Side-chain substitutions in a minibinder against an alphaproteobacterial cyclic nucleotide-binding domain-containing protein

Target sequence: MPIDKLVAPLLRAPLFAGLKPLQIIEIARQAERHRFRPGEIITRAGEPAHGAFLVAAGMADRLAEPGTSDMPDVVQPGSLIGELAMLVEHRYGSTVIARERVLCLKILRSTLLAQMQDDISLAHHFHRHIAERLSQVASELRRIDDALAACGAPLSPPGIEAPATEPAQPA

Starting binder sequence: MKIIKILIELLLILNKIENVLKKVRKRIEFIEKNGGNSKKDIKELAKFVKENLSSETKSKFYKYFKEFKKFE

A model of the two together, with the target as the first chain:
Amino acid sequence: MPIDKLVAPLLRAPLFAGLKPLQIIEIARQAERHRFRPGEIITRAGEPAHGAFLVAAGMADRLAEPGTSDMPDVVQPGSLIGELAMLVEHRYGSTVIARERVLCLKILRSTLLAQMQDDISLAHHFHRHIAERLSQVASELRRIDDALAACGAPLSPPGIEAPATEPAQPA
Amino acid sequence: MKIIKILIELLLILNKIENVLKKVRKRIEFIEKNGGNSKKDIKELAKFVKENLSSETKSKFYKYFKEFKKFE
């Protein structure tokens, strides 16, 4: 698949949305192309992760984790499997199996980290994305605390005060 | 290089919290689907939240968030 046809799948991933065209092209150029037949395993829970898989085409199924009540998820084009593995060493948290013929771009952690060292604007892009996720997480934590308190099951006071009215984290 | 190191530490904590939040949302959806806000369901949800979003976990999250914002 030509590199220009890989740009649109990459941009559908929220992490990469808004990257400059040259940054997307470089990520696509260095990504490994992986094809999976129906029933083939894309990631196996517990295996060492060296990168994330971006689904460029086809559908996959994310199996429920053993010992949890989680339901399986459908993994669609634009989805990142193992997003954390692009930036940190860890193990895949779930088994993902191709439902049909699937094309993935495997984005290696070593390659992406090198790209961020060579292109600081890419690092700033991921910094902004993470900052947005942090704000969303902080808001959700507060909503959960408030909802449980309203239902008569308040949680213990937090160890540090979450921002109640503004993002006034100690900064 | 420093911004990358802080990003990595923060992503580890963020991933842990987001996974817990995803499970919390699914449990809330399950409770709502079964027409229930029974006292038992709410207690079990609160226990899960307390065990997985402890004050220690939240404190660590905000510590790295503070360090992360210093590079802005």

The site was a largely helical, hydrophobic surface running from target L84, L87 and V88 through I130, L134 and V137 to I144 and L148, bordered by charged residues such as R133, E140 and D145. The binder's first helix lay along it, the second met the L148 end, and the third lay beside L134. All structures and verdicts on binding here came from computation, and none from experiment. Each mutant was built on the running best and compared with it. Residues numbered above 72 belong to the target, and the rest to the binder unless stated otherwise.

With I28E and F65M, the modelled interface improved. In helix 1, I28 had made no lasting contact, whereas glutamate formed a salt bridge to target R143, albeit near the like-charged E140. In helix 3, methionine kept the contact F65 had with L134 and also reached A138. Binder R25 came close to R143 as well. Charge pairing or the flexible methionine may have helped, but their effects were not separated. Both substitutions were carried forward.

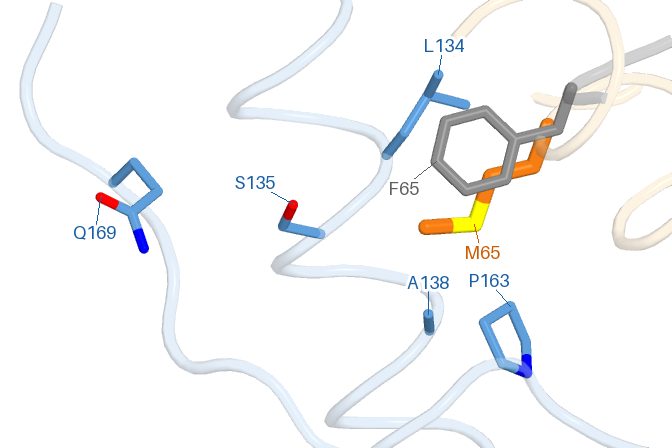
F65M near target L134, S135 and A138, with the old side chain in gray, the new one in orange and target residues in blue. Here and below, any dashes link polar atoms that lie close in one sampled model; the discussion ignores those that don't recur across predictions.

The I4E and E72N mutant came out ahead in the prediction. Position 4 in helix 1 stayed clear of the target, and the terminal residue 72 touched H127 both before and after. The pose shifted and binder L11 gained contact with L84, but the substituted residues' own contacts did not explain the gain. This mutant became the running best.

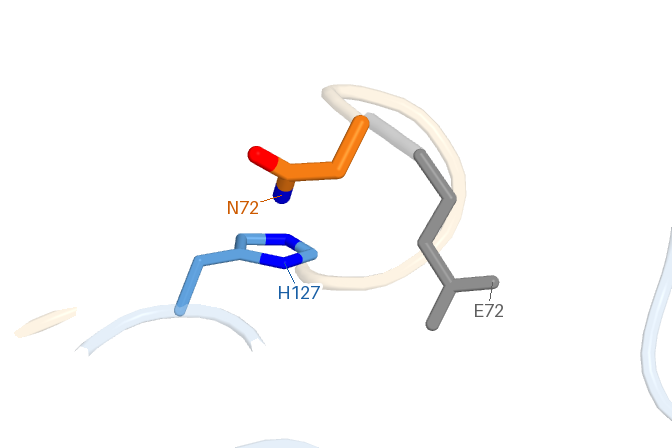
E72N beside target H127, with the old binder laid onto the new pose.

L21A with K23Q left the modelled interface essentially unchanged. In helix 1, L21 had rested against V137 and E140, while alanine only grazed E140 and I144. Glutamine stayed against target D70 but lacked the salt bridge made by K23. New contacts elsewhere, including binder L45 with L148 and Y62 with L141, may have compensated. Neither substitution was kept.

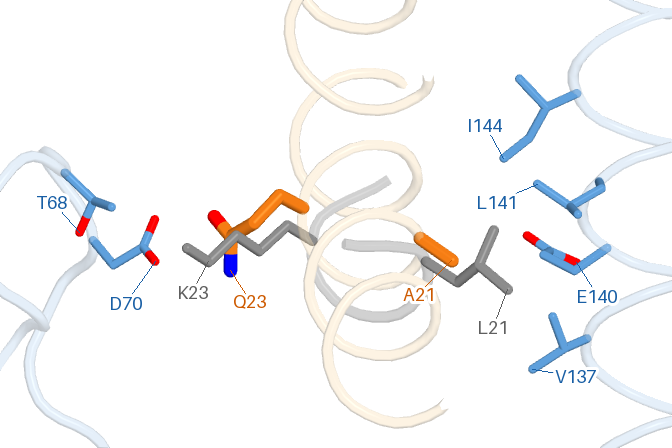
L21A and K23Q with target D70, V137, E140 and I144.

With L21R and R25K, the modelled interface deteriorated sharply. The leucine's contacts with V137 and E140 vanished, and neither new helix 1 residue engaged the target. The pose shifted, with loss of the E28 salt bridge and of the contacts of binder L12 with H90 and E18 with V137. A long, charged side chain may fit poorly beside hydrophobic V137, although R25K could have contributed. The pair was discarded.

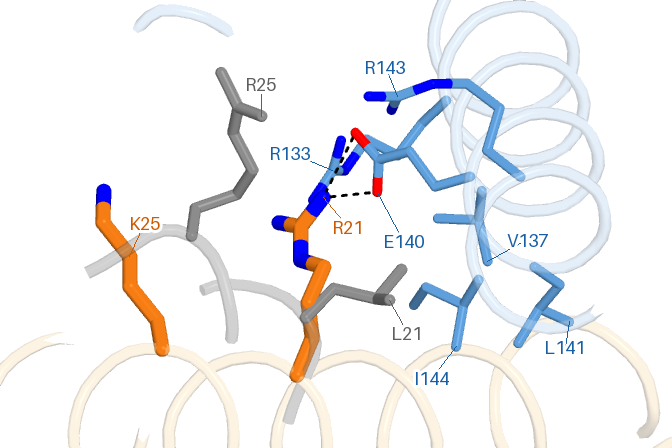
L21R and R25K with target V137, E140 and R143.

The I8R and L10V mutant was superior by the score. In helix 1, arginine preserved the isoleucine's contact with V88 and added a hydrogen bond to the E89 backbone, while the smaller valine still met L134. Binder L12 lost H90, and K58 lost L141. Arginine plausibly suited this edge because its aliphatic stem can cover a nonpolar group while its tip donates hydrogen bonds, but its effect was not isolated. Both substitutions entered the running best.

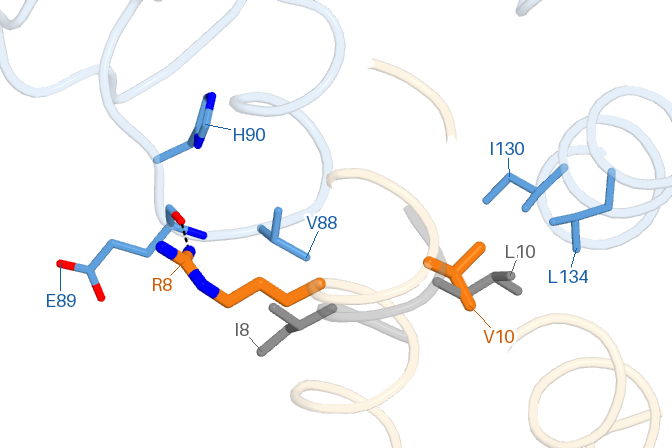
I8R and L10V with target V88, E89 and L134.

N34A and K50R made no appreciable difference to the prediction. Position 34 in helix 1 remained away from the target. In helix 2, arginine reached L155, which K50 had not, and binder R25 drew near the like-charged R143. The running best was retained.

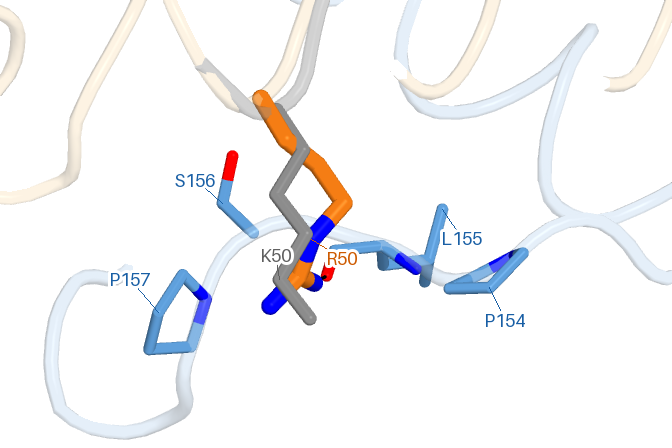
K50R beside target L155, S156 and P157.

The L11V and I17F mutant came out level. In helix 1, the shorter valine held L84, L87 and V88 but lost I130, while phenylalanine extended the V137 contact to L141. Binder L14 and E18 lost V137, and helix 3 gained contacts, including a hydrogen bond from K69 to S135. Gains and losses may have cancelled, and the pair was not adopted.

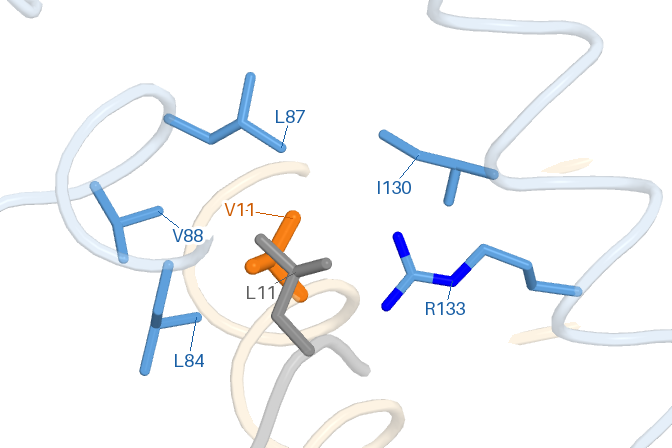
L11V with target L84, L87, V88 and I130.

Combining E9D with K50R also left the prediction about where it was. Neither acid at position 9 in helix 1 engaged the target, and R50 this time only brushed L155. Binder E4 came near the like-charged E89. With little added to the interface, the running best stood.

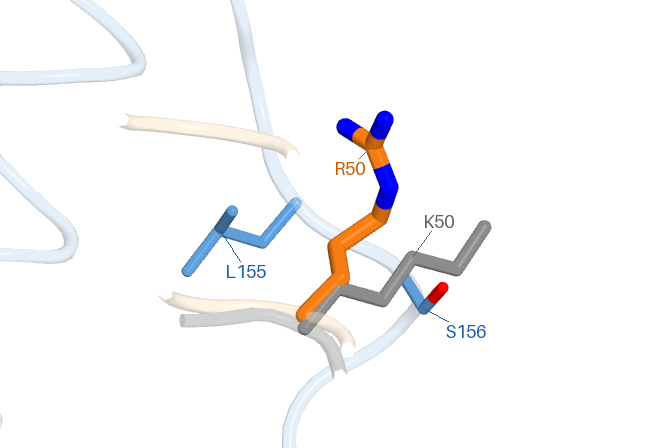
K50R beside target L155 and S156.

K50W with N72S was comparable by the score. Tryptophan lay against P157 and P158, out of reach for the lysine, while serine kept the asparagine's faint contact with H127 but not that with H124. Aromatic rings often stack well on proline, yet this loop contact brought no net benefit, and neither change was kept.

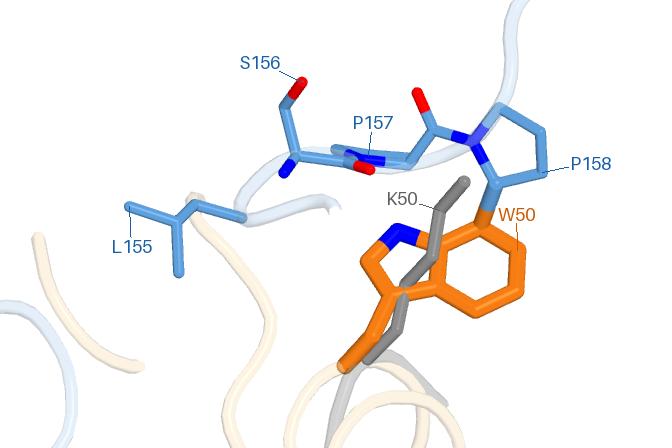
K50W beside target P157 and P158.

With R25L and Y62F, the modelled interface held steady. Leucine gave up the R25 salt bridge to E140. In helix 3, the ring lacking its hydroxyl traded A162 and P163 for A138 and L141, and binder K58 also reached L141. The salt bridge was apparently dispensable or offset by this nonpolar contact. The pair was set aside.

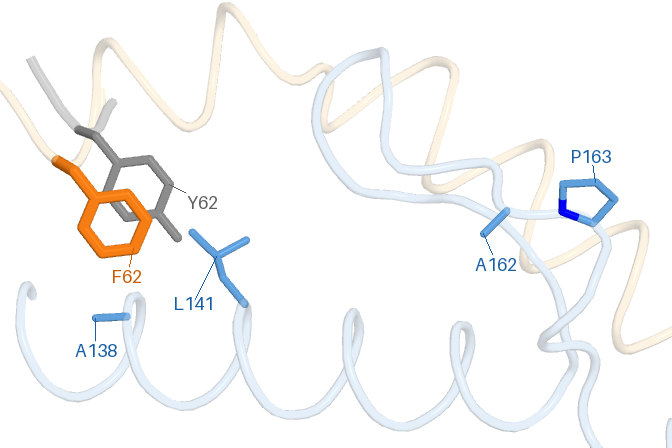
Y62F with target A138, L141, A162 and P163.

The L14H and F68A mutant fell far behind in the prediction. In helix 1, histidine retained the leucine's contacts with R133, L134 and V137. In helix 3, however, F68 had spanned H127, I130, A131 and L134, and alanine barely reached L134 alone. Binder E18 lost V137, though I17 and L21 gained L141. Uncovering that patch was the likelier cause, but a polar ring at position 14 may have added to the cost. Both changes were rejected.

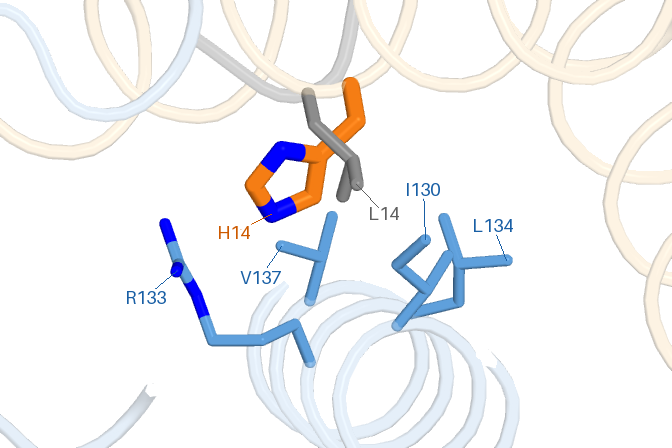
L14H with target R133, L134 and V137.

K26L and F71L had no clear effect on the modelled interface. K26 in helix 1 had touched target M71, and binder F71 near the terminus had skimmed H127. Neither leucine made a lasting contact, while binder K23 gained a hydrogen bond to target S69. The lost contacts seemed peripheral, and the running best was unchanged.

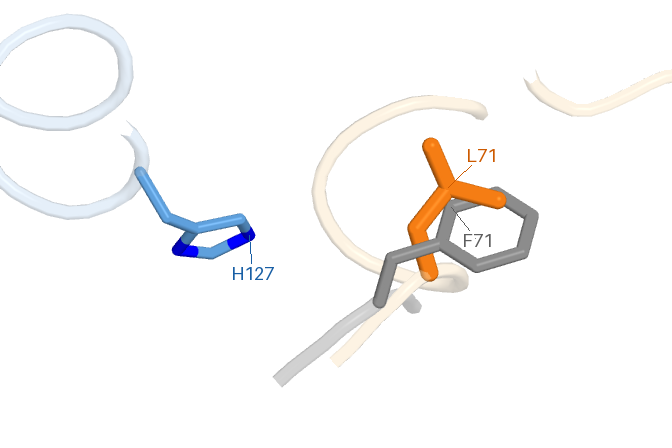
F71L beside target H127.

The E28L and M65F mutant was on a par with the running best by the score. Leucine removed the R143 salt bridge, the restored phenylalanine met L134 and S135 instead of L134 and A138, and binder A46 lost L148. Thus neither E28 nor M65 appeared essential in this background, despite their earlier joint gain, though both stayed in the running best.

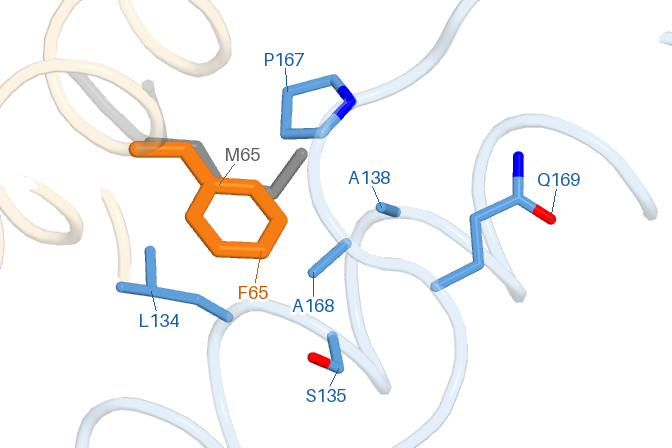
M65F with target L134, S135 and A138.

L7I with E28D came out about even. In helix 1, the branched isoleucine lost the leucine's contact with V88, and aspartate, one carbon shorter than glutamate, did not bridge to R143. Binder V24 lost I144 while K58 gained L141. The contacts did not explain why these losses cost so little. The pair was not carried forward.

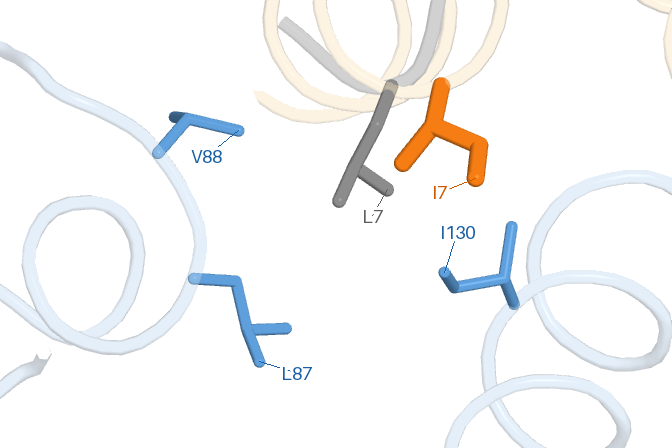
L7I near target L87, V88 and I130.

With L14Q and N72D, the modelled interface neither improved nor deteriorated appreciably. Glutamine kept L134 but lost R133 and V137, and the terminal aspartate merely grazed H127. Binder L21 lost V137, whereas I17 and K58 gained L141, and L45 gained L148. Neither change was kept, but tolerance of a polar residue at 14 pointed further toward F68A as the cause of the earlier drop, without proving it.

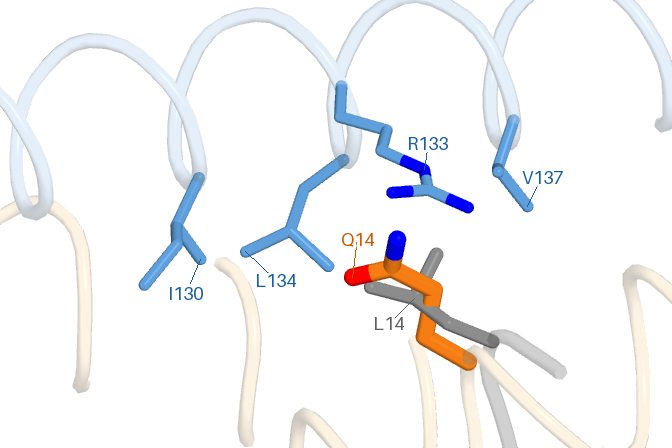
L14Q with target R133, L134 and V137.

K22G and K58R left the prediction much the same. Glycine in helix 1 removed a marginal contact with target M71, and arginine in helix 3 preserved the lysine's salt bridge to D145. Either basic residue evidently suited that acid. The running best remained in place.

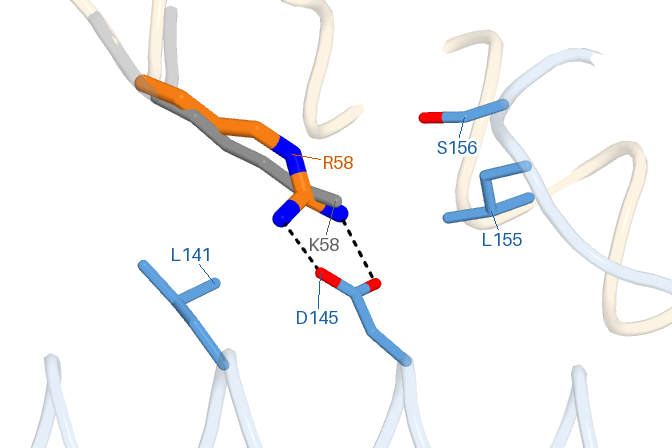
K58R with target D145 and L141.

Finally, the L21I and K23H mutant was similar by the score and was not adopted. Isoleucine met V137 and E140 as leucine had, consistent with a position that accepted aliphatic residues of different shapes. Histidine lost both the salt bridge to target D70 and the contact with target M71, again suggesting that K23 mattered little.

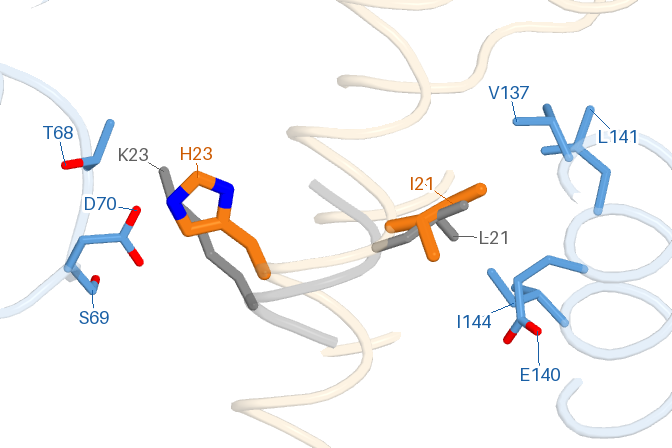
L21I and K23H with target D70, V137 and E140.

The best design overall carried I4E, I8R, L10V, I28E, F65M and E72N. It came out far ahead of the starting binder in the prediction, with a confidently modelled interface.

Final binder sequence: MKIEKILREVLLILNKIENVLKKVRKREEFIEKNGGNSKKDIKELAKFVKENLSSETKSKFYKYMKEFKKFN

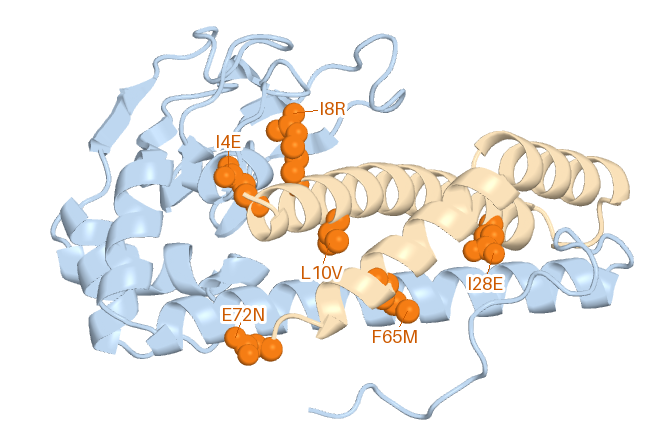
The final complex, with the target in pale blue, the binder in pale orange and side chains differing from the start as orange spheres.

Overall, the predictions favored continuous nonpolar cover of the target's helical face. Binder L11 covered the L84, L87 and V88 patch, while V10, L14, I17 and L21 followed L134 and V137. V24, I42, A46 and V49 covered the stretch from I144 to L155, and F61, M65 and F68 lined the surface from H127 to L141. The results best supported a large hydrophobic residue at 68 and an aliphatic one at 21, with methionine or phenylalanine acceptable at 65.

At the rim, the favored design placed R8 by the E89 backbone, E18 by R133, E28 by R143 and a basic residue at 58 by D145, although the salt bridges from 23, 25 and 28 could each be lost without a net predicted penalty. Extra loop contacts from position 50 offered no clear gain. The combinations to avoid were L21R with R25K and L14H with F68A, most plausibly because they put charge against the hydrophobic strip or stripped away its aromatic cover.